Residue replacements in a nanobody against an acyl carrier protein

The surface this nanobody covers on its target, an acyl carrier protein from Sphingomonadaceae, is built from short stretches of helix and the adjoining loops. It is rich in acidic side chains, interspersed with leucines and exposed backbone. All structures and binding effects described here are inferred by computation, not observed in experiments.

Target sequence: MTPADRTRRILREHLGVDAEQLTDDAHLADDLGADSLDPVELALAVEDEFSITVTDDETAACTTVGDWIKLVEGRVG

Starting nanobody: EVQLVESGGGLVQPGGSLRLSCAASGRTDSIYILAWFRQAPGQEREFVAGIRVSNGNTLYADSVRGRFTNSRDNSKNTLYLQMNSLRAEDTAVYYCAARVGRTYGGWEEPETYDYWGQGTLVTVSS

Here is the predicted structure of the unmutated complex.
Amino acid sequence: MTPADRTRRILREHLGVDAEQLTDDAHLADDLGADSLDPVELALAVEDEFSITVTDDETAACTTVGDWIKLVEGRVG
Amino acid sequence: EVQLVESGGGLVQPGGSLRLSCAASGRTDSIYILAWFRQAPGQEREFVAGIRVSNGNTLYADSVRGRFTNSRDNSKNTLYLQMNSLRAEDTAVYYCAARVGRTYGGWEEPETYDYWGQGTLVTVSS
């Protein structure tokens, strides 16, 4: 699985949404029903999956599915 | 504490339909996710479907998507699983599970659920 595919799986499994809703432009809060604590939990899940560190500022900057994928792709190389 | 009681299991032919119920009681206002899992003989417990109580977001396992529908009756505090187009591989004991509070972990991980029902058997056989 690509890093992008693994990131979408994390988003699917933590937000409770269908894979078809996980387009790059989908907004976590507006389109996927995320609340204010979901980004914190997603950051922890991403850190565990990829063995990376995600800062609070980086988490706050990730408002779309595409943002999360770009964050992960930039770290795993 | 939360109590979960499943019902509606039985014997059905392939292609048939069945509706499972899970009645929740006790401190149900603390429930974050309600979910269905299933376990076939010789297999590990497998996530089937779940619903996040606060927003209604619903997750389905790929093996059941398009065939099963999760729904909730708030007036009866009851979770339903409508199972259509049943196959032999759907044969299992079906469990209702509740996660209270925000536990770290994906919805499909059984170890993140705090309360479990005793299960209801579904057999799909000709």
């Amino acid at each position: 699985m690509t890093p992008a595919d693994r990131t979408r799986r994390i988003l699917r499994e933590h937000l409770g949404v269908d894979a078809e809703q996980l387009t790059d432009d989908a907004h976590l809060a507006d389109d996927l029903g995320a609340d204010s604590l979901d980004p914190v939990e997603l950051a922890l899940a991403v850190e565990d999956e990829f063995s990376i560190t995600v800062t609070d500022d980086e988490t706050a900057a990730c408002t779309t599915v595409g943002d999360w994928i770009k964050l992960v792709e930039g770290r795993v190389g | 504490e939360v109590q979960l009681v499943e019902s509606g299991g039985g014997l059905v032919q392939p292609g048939g339909s069945l509706r499972l119920s899970c009645a929740a009681s006790g401190r149900t206002d603390s429930i974050y996710i309600l979910a269905w899992f299933r376990q076939a003989p010789g297999q590990e417990r497998e996530f089937v479907a779940g619903i996040r109580v606060s927003n209604g977001n619903t997750l389905y396992a790929d093996s059941v998507r398009g065939r099963f529908t999760n729904s909730r009756d708030n007036s009866k505090n009851t979770l339903y699983l409508q199972m259509n187009s049943l196959r032999a591989e759907d044969t299992a004991v079906y469990y209702c599970a509740a996660r209270v509070g925000r536990t770290y972990g994906g919805w499909e991980e059984p170890e993140t659920y705090d309360y479990w029902g005793q299960g209801t058997l579904v057999t799909v056989s000709s």

Residues are numbered sequentially along each chain, with no antibody numbering scheme. The binder's CDR2 loop lies against the target around Gly16 and Gly33, while CDR3 reaches from target Glu13 across to Asp48. Each variant is made from, and compared with, the best design so far, called the reference.

1. Assuming the binder acquires N55Y, the complex is predicted to be far less stable. In the reference, CDR2 residue Asn55 hydrogen-bonds to the backbone of target Gly33. With tyrosine, no reliable binding arrangement emerges, so there are no new contacts to inspect. A short amide suits a close approach to backbone, and a bulky ring probably cannot reproduce that geometry. Asn55 stays.

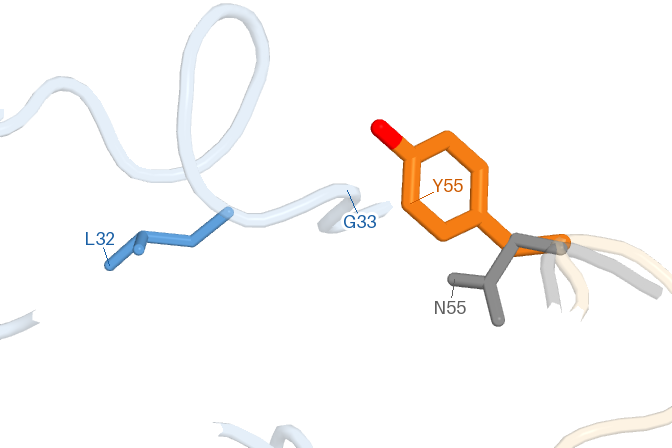
N55Y beside target Leu32 and Gly33, with the old side chain in gray, the new one in orange and target residues in blue. Throughout, dashed lines are the polar contacts of just the one model drawn; the text goes by what most predictions agree on, which may be fewer bonds.

2. Mutant R102T leaves predicted binding about the same. Arg102, in CDR3, forms salt bridges with target Asp35, Asp38 and Glu41 and rests against Leu37. Threonine keeps only the Leu37 contact. Elsewhere, binder Tyr32 gains a hydrogen bond to target Asp35, and binder Arg52 gains one to the backbone of target His14. These may offset the lost salt bridges. The reference keeps Arg102.

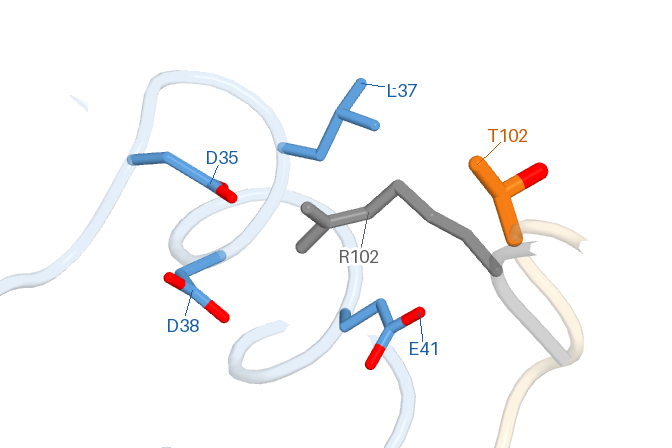
R102T with target Asp35, Leu37, Asp38 and Glu41.

3. The W107I variant is predicted to bind much less avidly than the reference. CDR3 residue Trp107 lies across target Glu13, His14, Leu15 and Gly16, with a backbone-to-backbone hydrogen bond to Glu13 and another bond to the His14 backbone. The isoleucine variant cannot be placed on the target with confidence. Isoleucine branches right beside the main chain, which may disturb the local fit, and it is not carried forward.

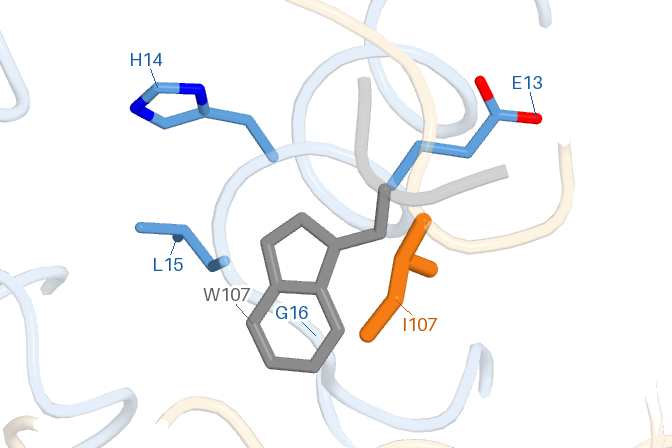
W107I with target Glu13, His14, Leu15 and Gly16.

4. If the binder acquires Y32I, the complex is expected to be more stable. Tyr32, in CDR1, only grazes target Asp38, and isoleucine makes no persistent target contact. The differences appear in CDR3: Arg102 now leans against target Glu41, and Tyr104 against Glu41 and Asp48, although Tyr104 loses its hydrogen bonds to the backbone of Leu44 and Ala45. The benefit therefore seems indirect, perhaps from letting CDR3 settle differently. This variant becomes the reference.

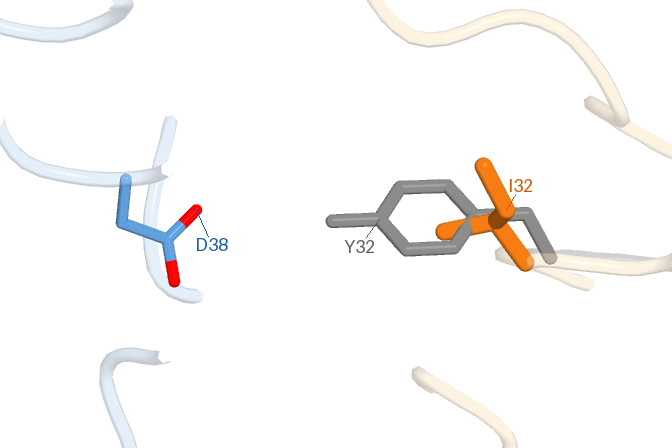
Y32I near target Asp38.

5. Mutant G101E shows enhanced binding in the prediction. Neither glycine nor glutamate at this CDR3 position holds a steady contact with the target, so the contacts do not explain the gain. Replacing a flexible glycine might help the loop hold its shape, but that is conjecture. Glu101 joins Ile32 in the reference.

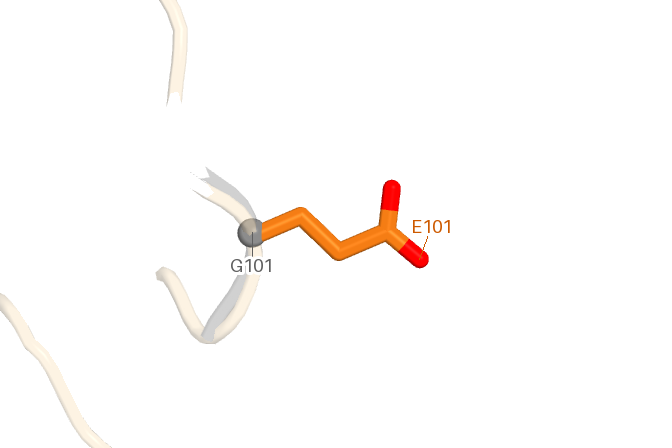
G101E, with no target residue close enough to be drawn.

6. The N57D variant is expected to bind far more weakly than the reference. Asn57, in CDR2, hydrogen-bonds to the backbone of target Leu15 and Leu32, whereas the aspartate variant has no dependable modelled complex. The two side chains are nearly the same size, which points to chemistry as the cause. Asparagine's amide can donate hydrogen bonds to backbone carbonyls, while aspartate's carboxylate cannot and brings negative charge to an acidic target. Asn57 stays.

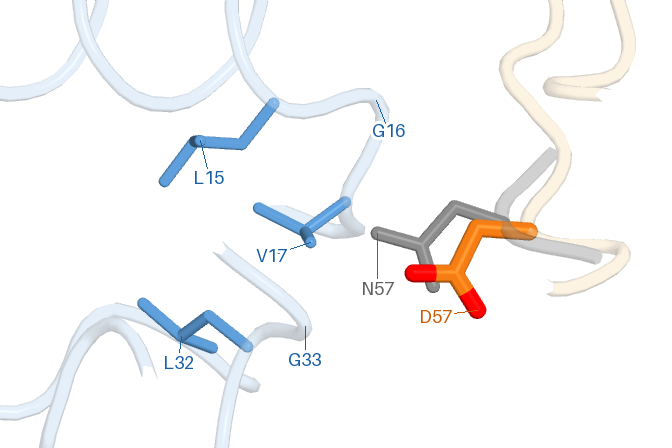
N57D, laid onto the earlier design's pose, with target Leu15, Gly16, Val17, Leu32 and Gly33.

7. Assuming the binder acquires N55D+Y104A+G106A, the predicted complex is much less stable. In the reference, Asn55 bonds to the target's Gly33 backbone, Tyr104 spreads over Glu41, Leu44, Ala45 and Asp48, and Gly106 just brushes Glu13. The variant finds no convincing placement. Losing either the amide donor or the broad aromatic surface could account for this, but the three replacements cannot be judged separately. None is kept.

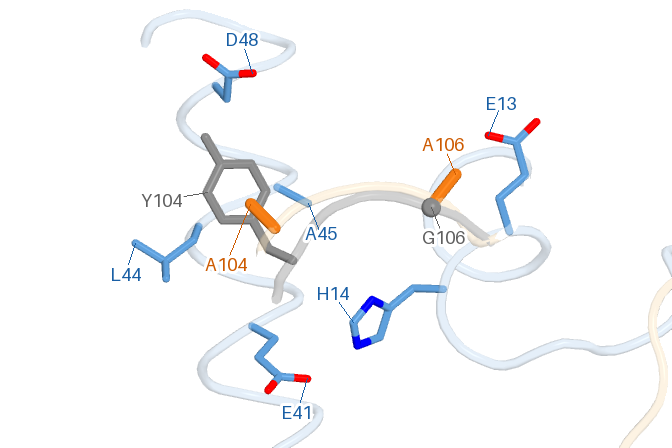
Y104A and G106A, laid onto the earlier design's pose, with target Glu13, His14, Glu41, Leu44, Ala45 and Asp48.

8. Mutant N57R+T103V+G106L has sharply diminished predicted binding, and its position on the target is uncertain. In CDR3 of the reference, Thr103 lightly touches target His14 and Glu41, and Gly106 lightly touches Glu13. Arginine at 57 can donate hydrogen bonds, but may be too long for the backbone site that asparagine occupies. The other two replacements could also contribute. The reference is unchanged.

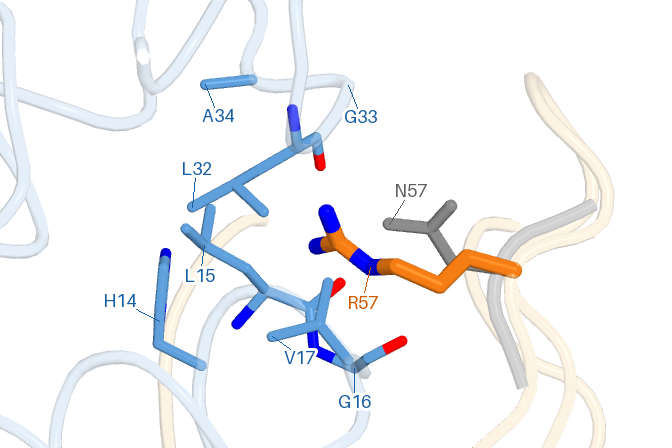
N57R, laid onto the earlier design's pose, with target His14 through Val17 and Leu32 through Ala34.

9. The G105L+W107L+P110E variant is predicted to bind more avidly than the reference. Within CDR3, position 105 skims target His14 before and after, and position 110 has no lasting contact either way. Leu107 covers less than tryptophan, but keeps the main-chain hydrogen bond with Glu13 and the contact with His14. Meanwhile, binder Arg52 gains a bond to the His14 backbone and contact with Leu15, and binder Leu59 meets Glu13. The large ring thus appears dispensable in this setting. Leucine branches farther from the main chain than isoleucine, which may explain the contrast with variant 3, though the surrounding sequence differs too. No single replacement can take the credit, and all three enter the reference.

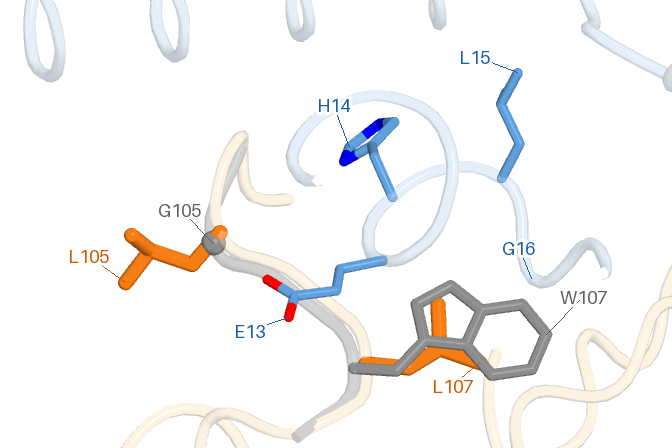
W107L and G105L with target Glu13, His14, Leu15 and Gly16.

10. Should the binder acquire N57S+Y104W+L107G, the complex is expected to be far less stable. No trustworthy arrangement is found after these changes at three contact points. Serine may be too short to bridge the backbone of target Leu15 and Leu32, tryptophan may not fit tyrosine's place on the Glu41 to Asp48 helix, and glycine has no side chain to lay against His14. Their shares are unknown, and all are dropped.

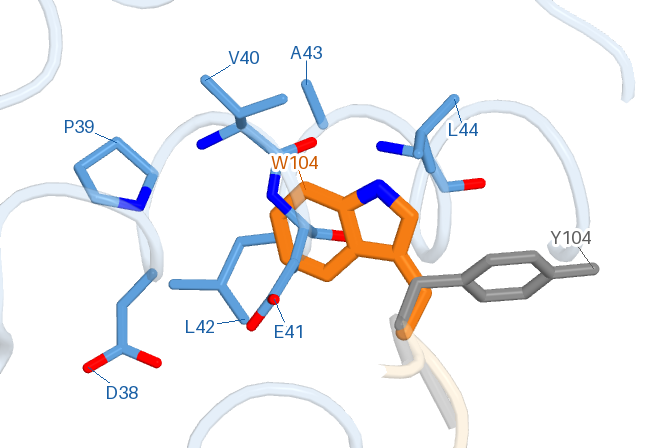
Y104W, laid onto the earlier design's pose, with target Asp38 through Leu44.

11. Mutant N57E greatly diminishes computed binding. In the current reference, Asn57 nestles against target Gly16 as well as bonding to the Leu15 and Leu32 backbone. With glutamate, the binder has no well-defined placement. Like aspartate, it offers a carboxylate where a donor seems needed, and extra reach does not compensate. Asn57 is retained.

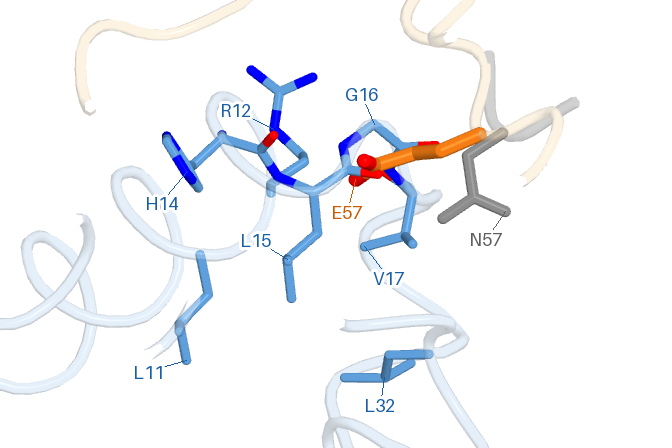
N57E, laid onto the earlier design's pose, with target Leu11, Arg12, His14 through Val17 and Leu32.

12. The N57L+T58I+L59M variant is predicted to bind much less avidly than the reference, with no credible bound structure. In this stretch of CDR2, Thr58 pairs its backbone with that of target Gly16, and Leu59 rests on Arg12 and Glu13. Leucine at 57 is close to asparagine in size but its side chain cannot hydrogen-bond. That fits the earlier results at 57, although the neighboring replacements may matter too. None is adopted.

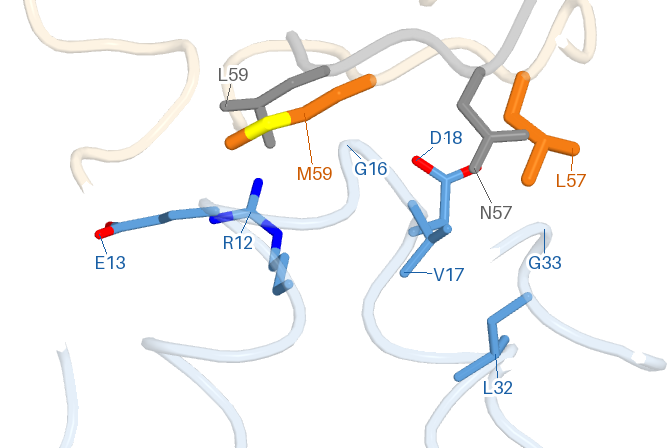
N57L and L59M with target Arg12, Glu13, Gly16 through Asp18, Leu32 and Gly33.

13. Assuming the binder acquires R52K, the modelled complex is about as stable as before. CDR2 residue Arg52 forms salt bridges with target Asp35 and Asp38, bonds to the His14 backbone and touches Leu15. Lysine keeps only the Asp38 salt bridge. A positive charge near that acid may be sufficient here, even without arginine's wider network. With no clear gain, Arg52 stays.

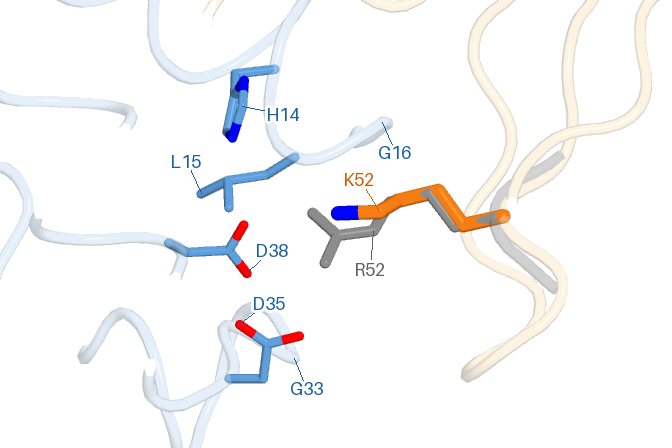
R52K with target His14, Leu15, Gly16, Gly33, Asp35 and Asp38.

14. Mutant R52S+N57R+Y104R shows a large predicted loss of binding and no reliable fit to the target. Serine removes the charge facing target Asp35 and Asp38, arginine displaces the compact amide at 57, and Tyr104 gives up the ring that covers Leu44 and Ala45. Any of these could be responsible. Placing arginines near an acidic surface is evidently no guarantee of a fit, and the variant is set aside.

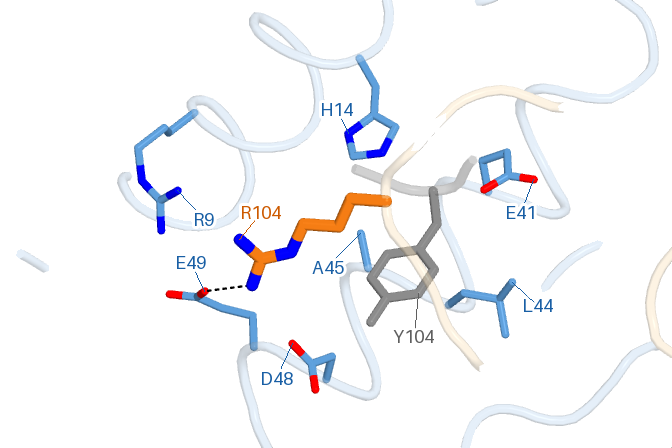
Y104R with target Arg9, His14, Glu41, Leu44, Ala45, Asp48 and Glu49.

15. The R102M variant is expected to bind far less avidly than the reference. Methionine could in principle preserve the contact with target Leu37, but cannot form salt bridges to Asp35, Asp38 and Glu41, and no convincing complex results. Charge alone is an incomplete explanation, because threonine is tolerated in variant 2. That design still has binder Tyr32 to bond with Asp35, so the missing tyrosine, or methionine's different shape, may make the difference. Arg102 stays.

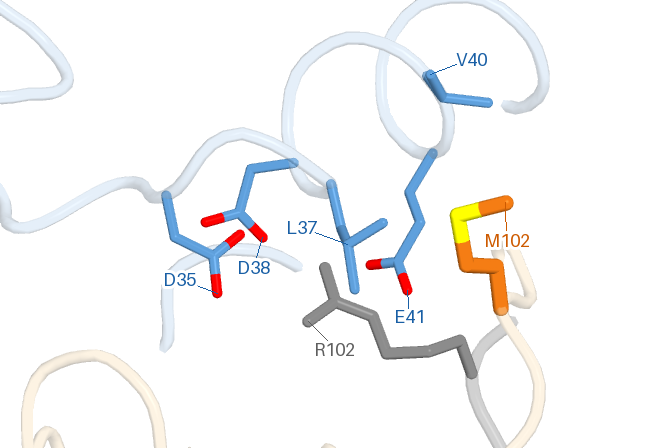
R102M with target Asp35, Leu37, Asp38, Val40 and Glu41.

16. If the binder acquires R52K+R102A+L107Q, the complex is predicted to be much less stable, and its geometry is unresolved. Lys52 alone is tolerated in this same reference, so suspicion falls on the other two replacements or on the combination. Alanine removes the salt bridges at 102 just as lysine may thin those at 52, and glutamine puts a polar group where leucine meets target His14. The reference stands.

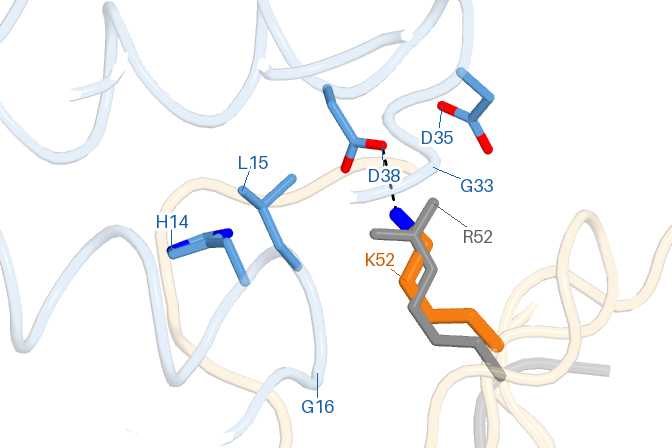
R52K with target His14, Leu15, Gly16, Gly33, Asp35 and Asp38.

The best design overall is variant 9, carrying Y32I+G101E+G105L+W107L+P110E. It is predicted to bind far better than the starting nanobody, and its interface is modelled with confidence.

Final nanobody: EVQLVESGGGLVQPGGSLRLSCAASGRTDSIIILAWFRQAPGQEREFVAGIRVSNGNTLYADSVRGRFTNSRDNSKNTLYLQMNSLRAEDTAVYYCAARVERTYLGLEEEETYDYWGQGTLVTVSS

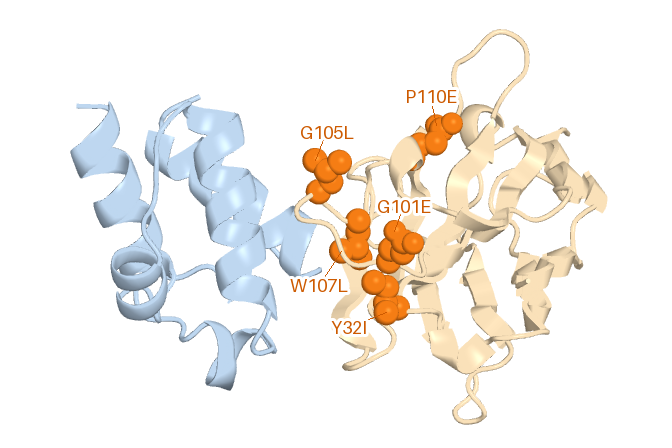
The whole final complex, with the target in pale blue, the binder in pale orange and side chains that differ from the start as orange spheres.

Against this target, the predictions favor compact, neutral hydrogen-bond donors facing the exposed backbone: binder Asn55 at target Gly33, and Asn57 at Leu15 and Leu32. Every variant that replaces either fares much worse in the models, so acids at 57 and a bulky ring at 55 are particularly worth avoiding. For the target's acidic cluster of Asp35, Asp38 and Glu41, they favor arginine or lysine at binder position 52 and arginine at 102, especially once Tyr32 is gone.

The target's Leu44 and Ala45 patch appears well served by binder Tyr104, although that residue is only ever replaced alongside others. At 107, the models accept tryptophan or, with its accompanying replacements, leucine, each lying against target His14 and bonding through its backbone to Glu13; isoleucine is disfavored. Finally, they favor keeping these contacts while adjusting the loops around them, as with Ile32 and Glu101, which improve predicted binding without any steady target contact of their own.